# A nanobody against an archaeal ferredoxin subunit, variant by variant

Our target is the non-heme iron oxygenase ferredoxin subunit from Candidatus Heimdallarchaeota archaeon.

Target sequence: MKEKILMSTLKLCSVSEIPDNDVKTFKIENKDIAVFKVEGKFYAIDRLCTHLKGNLAKGKLDGKTIKCPLHGSVFSLKTGELLRPPGTVAGWFKKAKNTHIYKTSVKDGLLYIEIKE

Starting nanobody, numbered sequentially along the chain: QVQLVESGGGLVQAGGSLRLSCAASGSISSINNMGWYRQAPGKQREVVATSSTPRFTKYADSVKGRFTISRDNDKNTVDLQMNNLKPEDTADYYCRAIVWAGRNSFKSYWGQGTQVTVSS

Here is the predicted structure of the unmutated complex.
Amino acid sequence: MKEKILMSTLKLCSVSEIPDNDVKTFKIENKDIAVFKVEGKFYAIDRLCTHLKGNLAKGKLDGKTIKCPLHGSVFSLKTGELLRPPGTVAGWFKKAKNTHIYKTSVKDGLLYIEIKE
Amino acid sequence: QVQLVESGGGLVQAGGSLRLSCAASGSISSINNMGWYRQAPGKQREVVATSSTPRFTKYADSVKGRFTISRDNDKNTVDLQMNNLKPEDTADYYCRAIVWAGRNSFKSYWGQGTQVTVSS
Repeated sequence: MKEKILMSTLKLCSVSEIPDNDVKTFKIENKDIAVFKVEGKFYAIDRLCTHLKGNLAKGKLDGKTIKCPLHGSVFSLKTGELLRPPGTVAGWFKKAKNTHIYKTSVKDGLLYIEIKE
Repeated sequence: QVQLVESGGGLVQAGGSLRLSCAASGSISSINNMGWYRQAPGKQREVVATSSTPRFTKYADSVKGRFTISRDNDKNTVDLQMNNLKPEDTADYYCRAIVWAGRNSFKSYWGQGTQVTVSS
């Protein structure tokens, strides 16, 4: 039994189109993805925070972590793991979950993403 | 807008070969990825092989070594050479193009499908 029925590899952009410590967003079918460049490497995650859909592309980037600008959930860019929950009051009303990450690769100066559908 | 037309399906005995072809027309310069998918009766549609731009190819484990995807950029076609066919390869085969739709967006277009039946 195969767990990955639909898989696509897509060319996103030239690697130079994303400055270091910066982000670019993409819409792929029903997915909304933020791609961060940190120390020359690329990390792709769902753009909307799992808490209350804060825009992670507008969050605080610190090393390989991203802090949601809405209520302060912090996620690992490498694993998608929730490293810090939203602020105490907001976390009381709704818990944040790990975010989904997407595999990226670079070939001939071009950035690619793998999308499981 | 991209239109996709599949051809090459049919009935073949186990161990035989077929070559599927998919011709793309319309806004073909915006095509990012093309591939072949299949759906057997009562099952979910599954990936068979894909070819991204430039020349990244991927195959489902069940077809690796037997099927070969190829793109002809001059003819705007993607073909699937299917060798050593097995009854479990019986399915409707669909061509898919994933297309750059502007504003960092992508969309899929599908062909109508071509039936492959592998008899034992």

Every structure and binding effect we discuss is a computed prediction, and none is an experimental measurement.

## 1. N104G+F106Y

We begin in the binder's CDR3. N104 touches target F26 and hydrogen-bonds to the backbones of T25 and K27. F106 rests against target L10, L12 and I28 and pairs its backbone with K27 and E29.

The variant underperforms the starting design in silico. It has no reliable predicted placement, so contacts cannot tell us why.

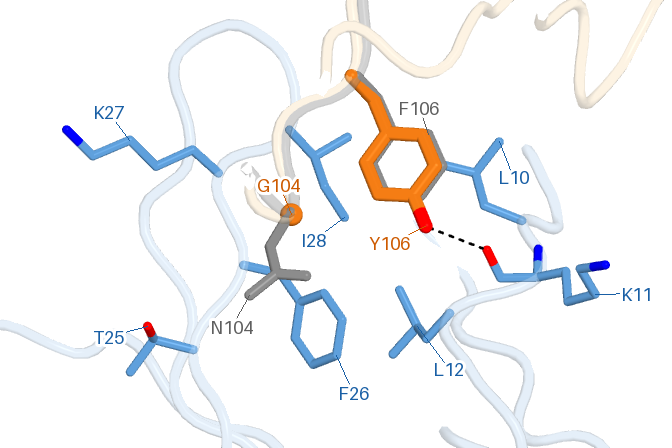
F106Y and N104G beside target L10 to L12 and T25 to I28, with old side chains gray, new ones orange and target residues blue. Throughout, dashed lines are the polar contacts of just the one model drawn; some don't hold up in repeat predictions, and the text doesn't count them.

## 2. S52L+K58R

Now to CDR2, where S52 only grazes target T9 and Y112, and K58 forms a salt bridge with target E114.

This pair outperforms the start in silico and becomes the current lead. L52 nestles against target T9, L10 and Y112, while R58 keeps the bridge and adds a hydrogen bond to T9. Binder F56 and I98 lose contact with T9 and L10, respectively. Leucine plausibly fills space that serine leaves empty, though either replacement could be responsible.

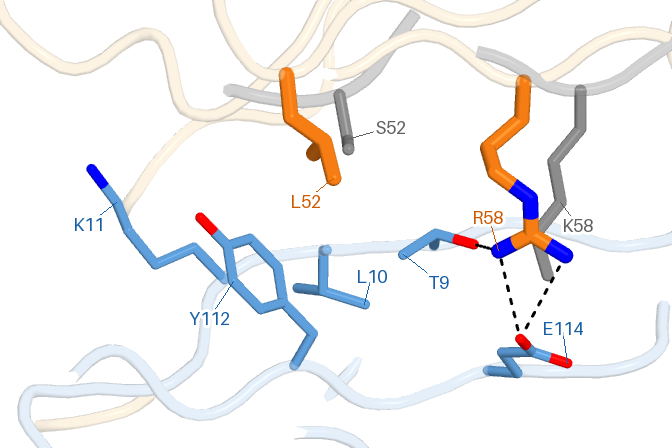
S52L and K58R with target T9, L10, K11, Y112 and E114.

## 3. N104G+F106Y

We revisit the first pair on the current lead. Here N104 touches target F26, F106 touches L10, L12 and I28, and both pair with the target's backbone.

In silico, the variant underperforms. G104 keeps its bond to target K27 but gives up F26. Y106 trades packing against L12 for a hydrogen bond to its backbone, and loses the pairing with E29. A looser fit along this target strand may be the cost.

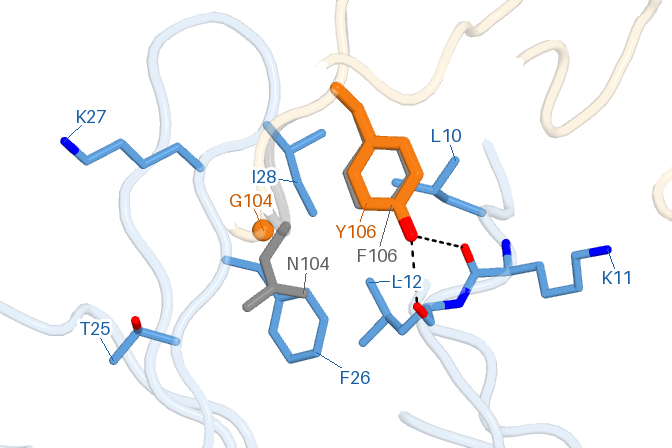
F106Y and N104G with target L10 to L12 and T25 to I28.

## 4. N32S+N104S

In CDR1, N32 leans on target K11 and hydrogen-bonds to its backbone. In CDR3, N104 meets target F26 and K27.

The variant matches the current lead in silico and is not kept. Both serines lose packing but preserve the bonds to the target's backbone, and S104 adds one to T25. Small polar residues seem sufficient here.

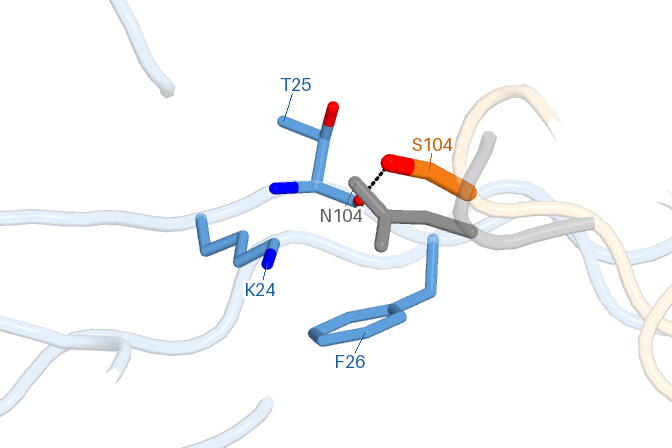
N104S with target K24, T25 and F26.

## 5. N32K+N104V

Take the same asparagines, N32 at target K11 and N104 at target F26 and K27, and substitute lysine and valine.

This variant underperforms in silico by a wide margin, with no dependable binding geometry. K32 might be repelled by target K11, or branched V104 might crowd the backbone pairing, but both ideas are conjecture.

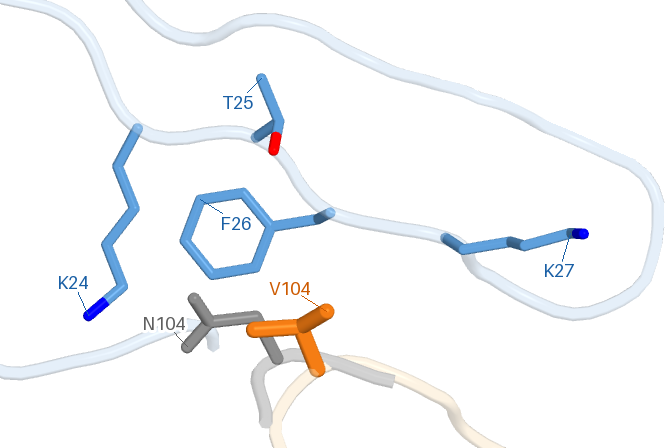
N104V with target K24 to K27.

## 6. I28T+F106Y

The binder's own I28, in CDR1, makes no lasting target contact. Its F106 sits against the target's L10, L12 and I28.

We see the pair underperform badly in silico, and the model cannot settle on a complex. Every variant with Y106 has fallen behind so far, which casts suspicion on tyrosine without isolating it.

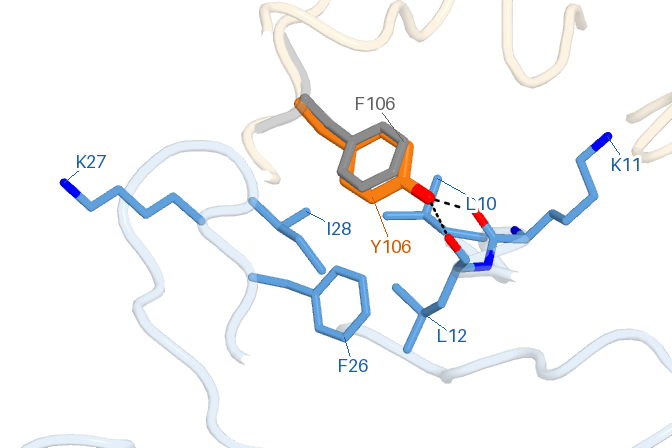
F106Y with target L10 to L12 and F26 to I28.

## 7. R55E

Here we reverse a charge in CDR2, where R55 just brushes target K107.

The replacement outperforms the current lead by a wide margin in silico and is carried forward. Yet E55 makes no persistent contact. Elsewhere, binder N32 gains target L10, Y37 switches from target S8 to E117, and F56 loses K107 and Y112. The likely benefit is electrostatic, since an acid suits a nearby lysine better than arginine does, but direct contacts do not explain the size of the gain.

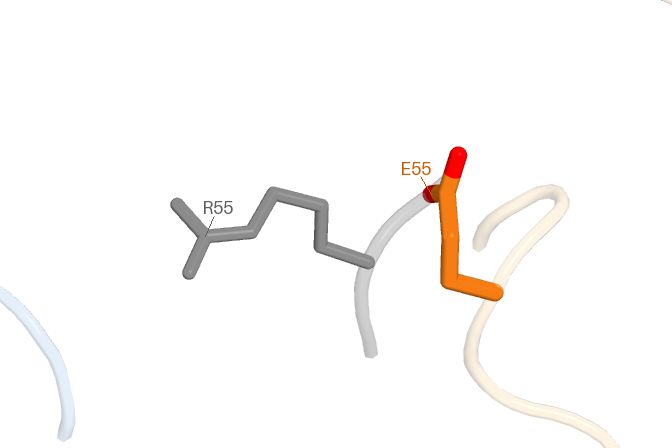
R55E, with no target residue near enough to be drawn.

## 8. F106Y+S108A

Back in CDR3, F106 touches target L12 and I28, while S108 hydrogen-bonds to target E29 through both backbone and side chain.

Together, the replacements underperform in silico. Y106 bonds to the backbones of target K11 and L12 but no longer packs against L12. A108 loses the side-chain bond to E29, and binder R96 loses its salt bridge there. Weaker support for E29 may contribute alongside the tyrosine.

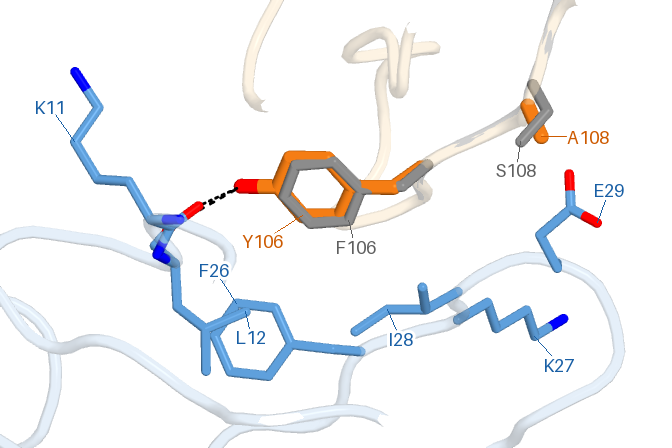
F106Y and S108A with target K11, L12 and F26 to E29.

## 9. R58K+F106P

Binder R58 bridges to target E114 and bonds to the backbone of M7. F106 covers target L12 and I28 and pairs with K27 and E29.

The variant underperforms severely in silico and finds no trustworthy placement. Proline is the likelier cause, since it lacks both the aromatic ring and the backbone NH used in strand pairing, but the return to lysine may also matter.

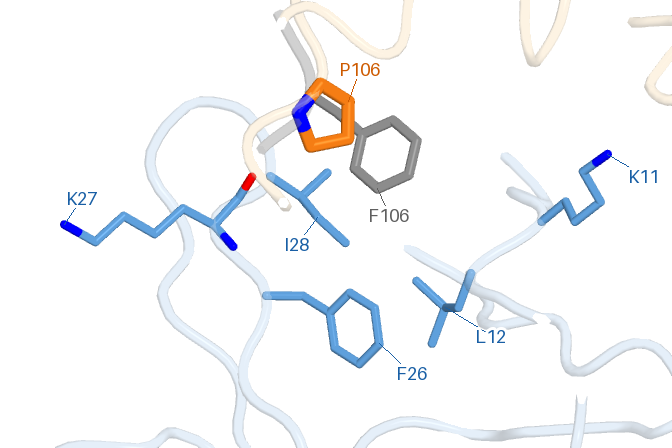
F106P with target K11, L12 and F26 to I28.

## 10. I28T+S105T

Binder I28 has no regular partner on the target, and S105, in CDR3, only skims target K27.

These threonines outperform the current lead in silico, and we keep both. T28 remains free of steady contact, while T105 lies against target K27. In CDR2, T50 gains a hydrogen bond to target S8, L52 touches L10, and E55 now bridges to K107, although R58 releases M7. Threonine favors extended backbones and may steady the CDR3 pairing, but we cannot divide the credit.

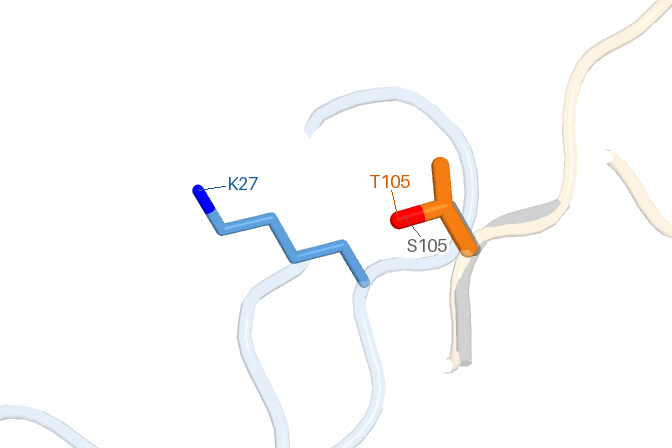
S105T with target K27.

## 11. F106Y

Now this replacement stands alone. F106 contacts target L12 and I28, with backbone bonds to K27 and E29.

Tyrosine underperforms phenylalanine in silico. It retains all those contacts and even adds hydrogen bonds to the backbones of target K11 and L12, so the contacts do not account for the loss. Perhaps burying a hydroxyl in this hydrophobic patch costs more than the new bonds repay.

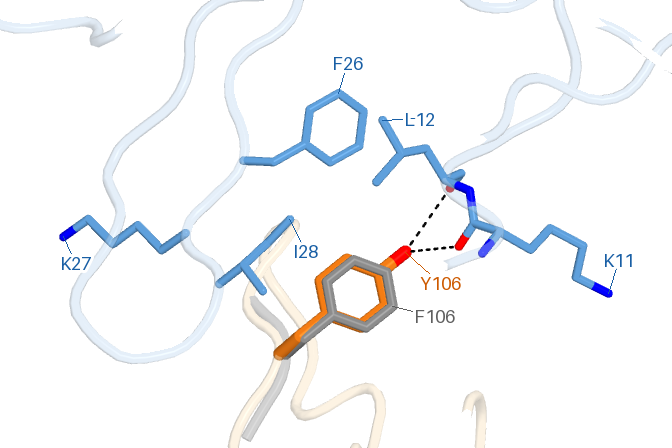
F106Y with target K11, L12 and F26 to I28.

## 12. Y59V+T105Q

Y59, in CDR2, has only glancing contact with target L6, and T105 rests on target K27.

The result underperforms in silico, although both new residues keep those contacts. Binder R58 regains target M7, but the links from binder T50 to S8, L52 to L10 and E55 to K107 disappear. That suggests an indirect shift in how CDR2 sits.

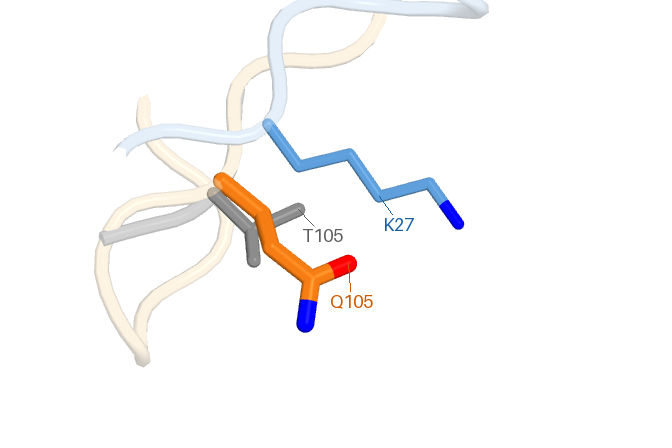
T105Q with target K27.

## 13. L52M+F56Y

Both of these CDR2 residues lie against target T9 and Y112, and L52 also reaches L10.

In silico, the current lead outperforms this variant. M52 extends to target K11 and Y56 keeps its neighbors, but binder T50 loses target S8 and R58 loses its bridge to E114. The longer side chains may be displacing nearby polar interactions.

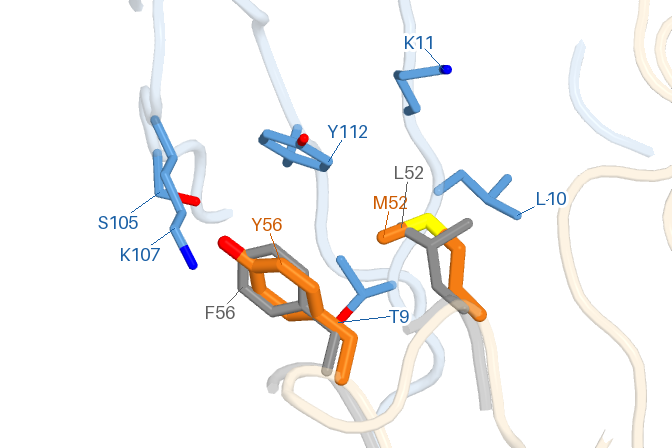
L52M and F56Y with target T9, L10, K11, S105, K107 and Y112.

## 14. N32W+E55W

Binder N32 touches target L10 and bonds to the backbone of K11, while E55 pairs with target K107.

With tryptophan at both positions, the design underperforms sharply in silico and has no credible docked arrangement. The charge pair is necessarily gone, and bulk at either site may obstruct the approach.

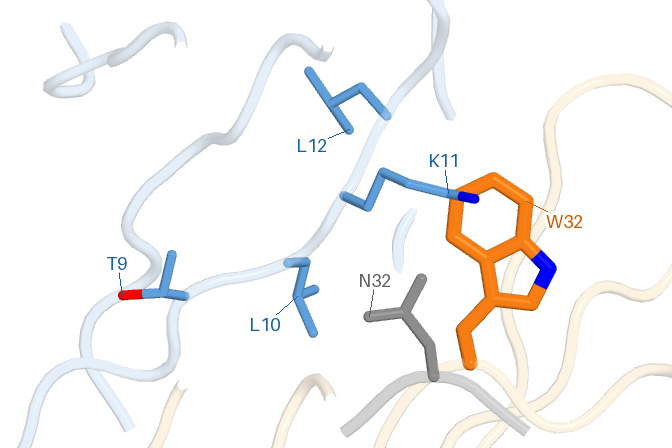
N32W with target T9 to L12.

## 15. F56Y

Next we change only binder F56, whose ring sits against target T9 and Y112.

This replacement underperforms in silico. Y56 merely grazes target T9 and E114, and the CDR2 links to S8, L10 and K107 drop away. The hydroxyl appears unwelcome here, and it may also have hurt variant 13, even though the ring kept its contacts there.

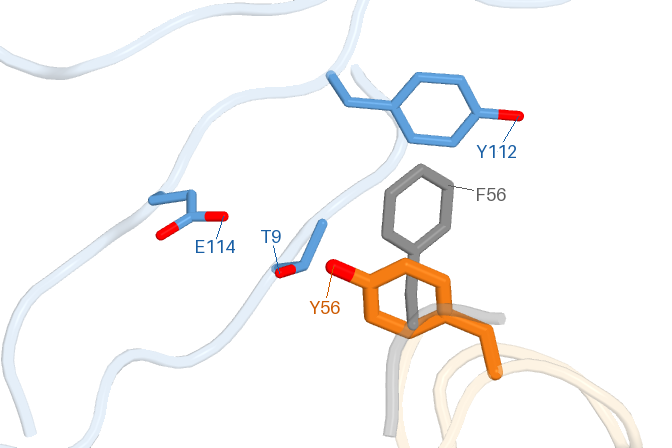
F56Y with target T9, Y112 and E114.

## 16. N104G

In the current lead, N104 touches target F26 and bonds to the backbones of T25 and K27.

Glycine performs on a par with asparagine in silico, so the current lead stays. Only the backbone pairing with target K27 survives, and apparently that is enough. We can infer that F106Y was the main liability in variants 1 and 3.

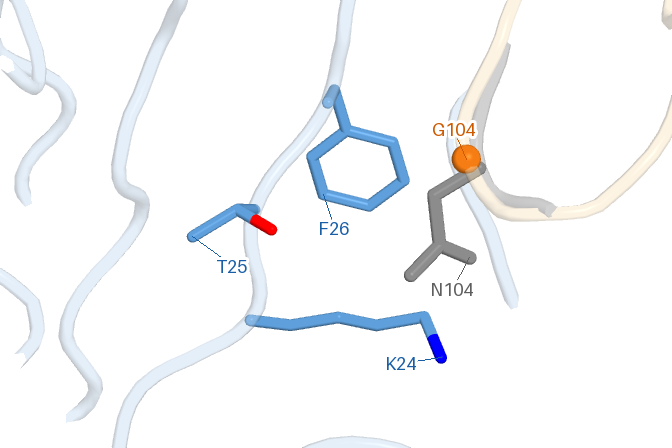
N104G with target K24, T25 and F26.

## 17. N32W+S108Y

Binder N32 engages target L10 and the backbone of K11, and S108 hydrogen-bonds to target E29.

The aromatic pair underperforms heavily in silico. W32 touches target K11 but loses the hydrogen bond and L10. Y108 packs against E29, keeping only the backbone bond, and the CDR2 links to target S8, L10 and K107 vanish. Large rings probably fit poorly where small polar groups served, though neither is tested alone.

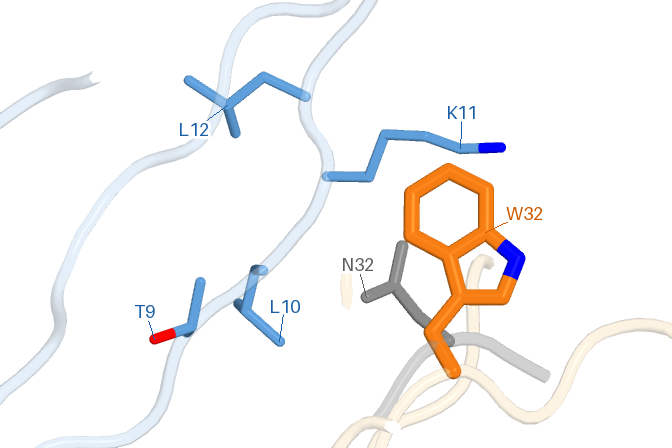
N32W with target T9 to L12.

## 18. Y59N+S108D

Binder Y59 lightly contacts target L6, while S108 offers hydrogen bonds to target E29.

This variant underperforms in silico, and the gap is large. N59 still skims L6, but D108 loses the bonds to E29 and puts a negative charge beside it. Binder T50, E55 and F56 also lose target S8, K107 and Y112, respectively. Repulsion is the most plausible cause, although Y59N may contribute.

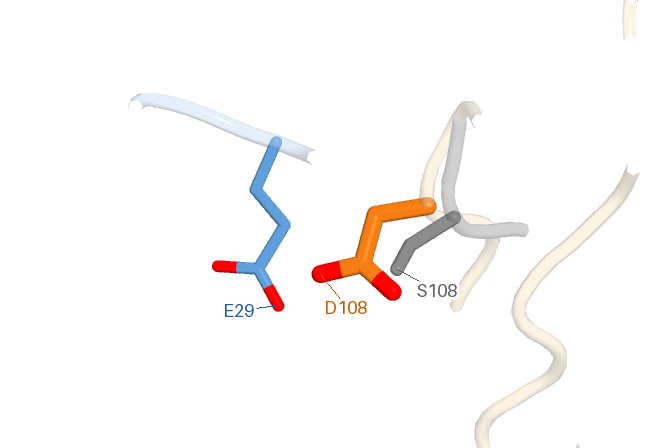
S108D with target E29.

## What this target wants

Our best design comes from variant 10 and carries I28T+S52L+R55E+K58R+S105T. It far outperforms the start in silico, with a confidently predicted interface.

Its sequence: QVQLVESGGGLVQAGGSLRLSCAASGSTSSINNMGWYRQAPGKQREVVATSLTPEFTRYADSVKGRFTISRDNDKNTVDLQMNNLKPEDTADYYCRAIVWAGRNTFKSYWGQGTQVTVSS

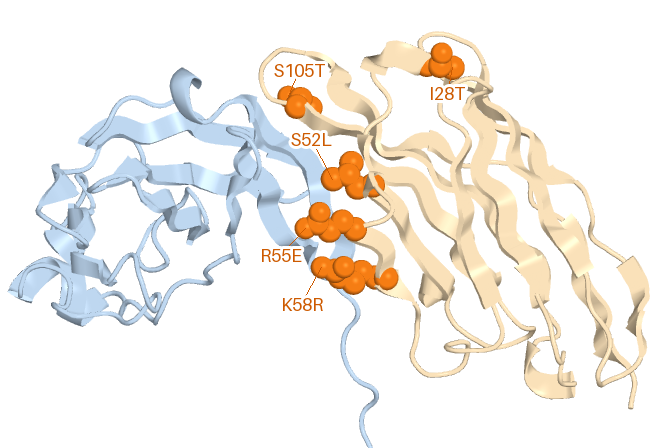
The whole final complex, target pale blue and binder pale orange, with side chains that differ from the start as orange spheres.

The predictions favor a CDR3 that pairs its backbone with target K27 and E29, with phenylalanine at binder 106 covering target L12 and I28. Position 104 accepts asparagine, serine or glycine, and threonine suits 105. Target E29 is best met by a small hydrogen-bond donor at 108, with binder R96 bridging to both E29 and E117.

Along the target's T9 to K11, they favor compact polar residues at binder 32 and 33 that bond to the backbone. In CDR2, they favor hydrophobic L52 and F56 against target T9 and Y112, a basic residue at 58 facing E114, and an acid at 55 near K107, the clearest single gain.

They disfavor tyrosine at binder 56 or 106 and arginine at 55. On evidence from paired replacements only, they also argue against proline at 106, lysine or tryptophan at 32, valine at 104, and bulk or negative charge at 108.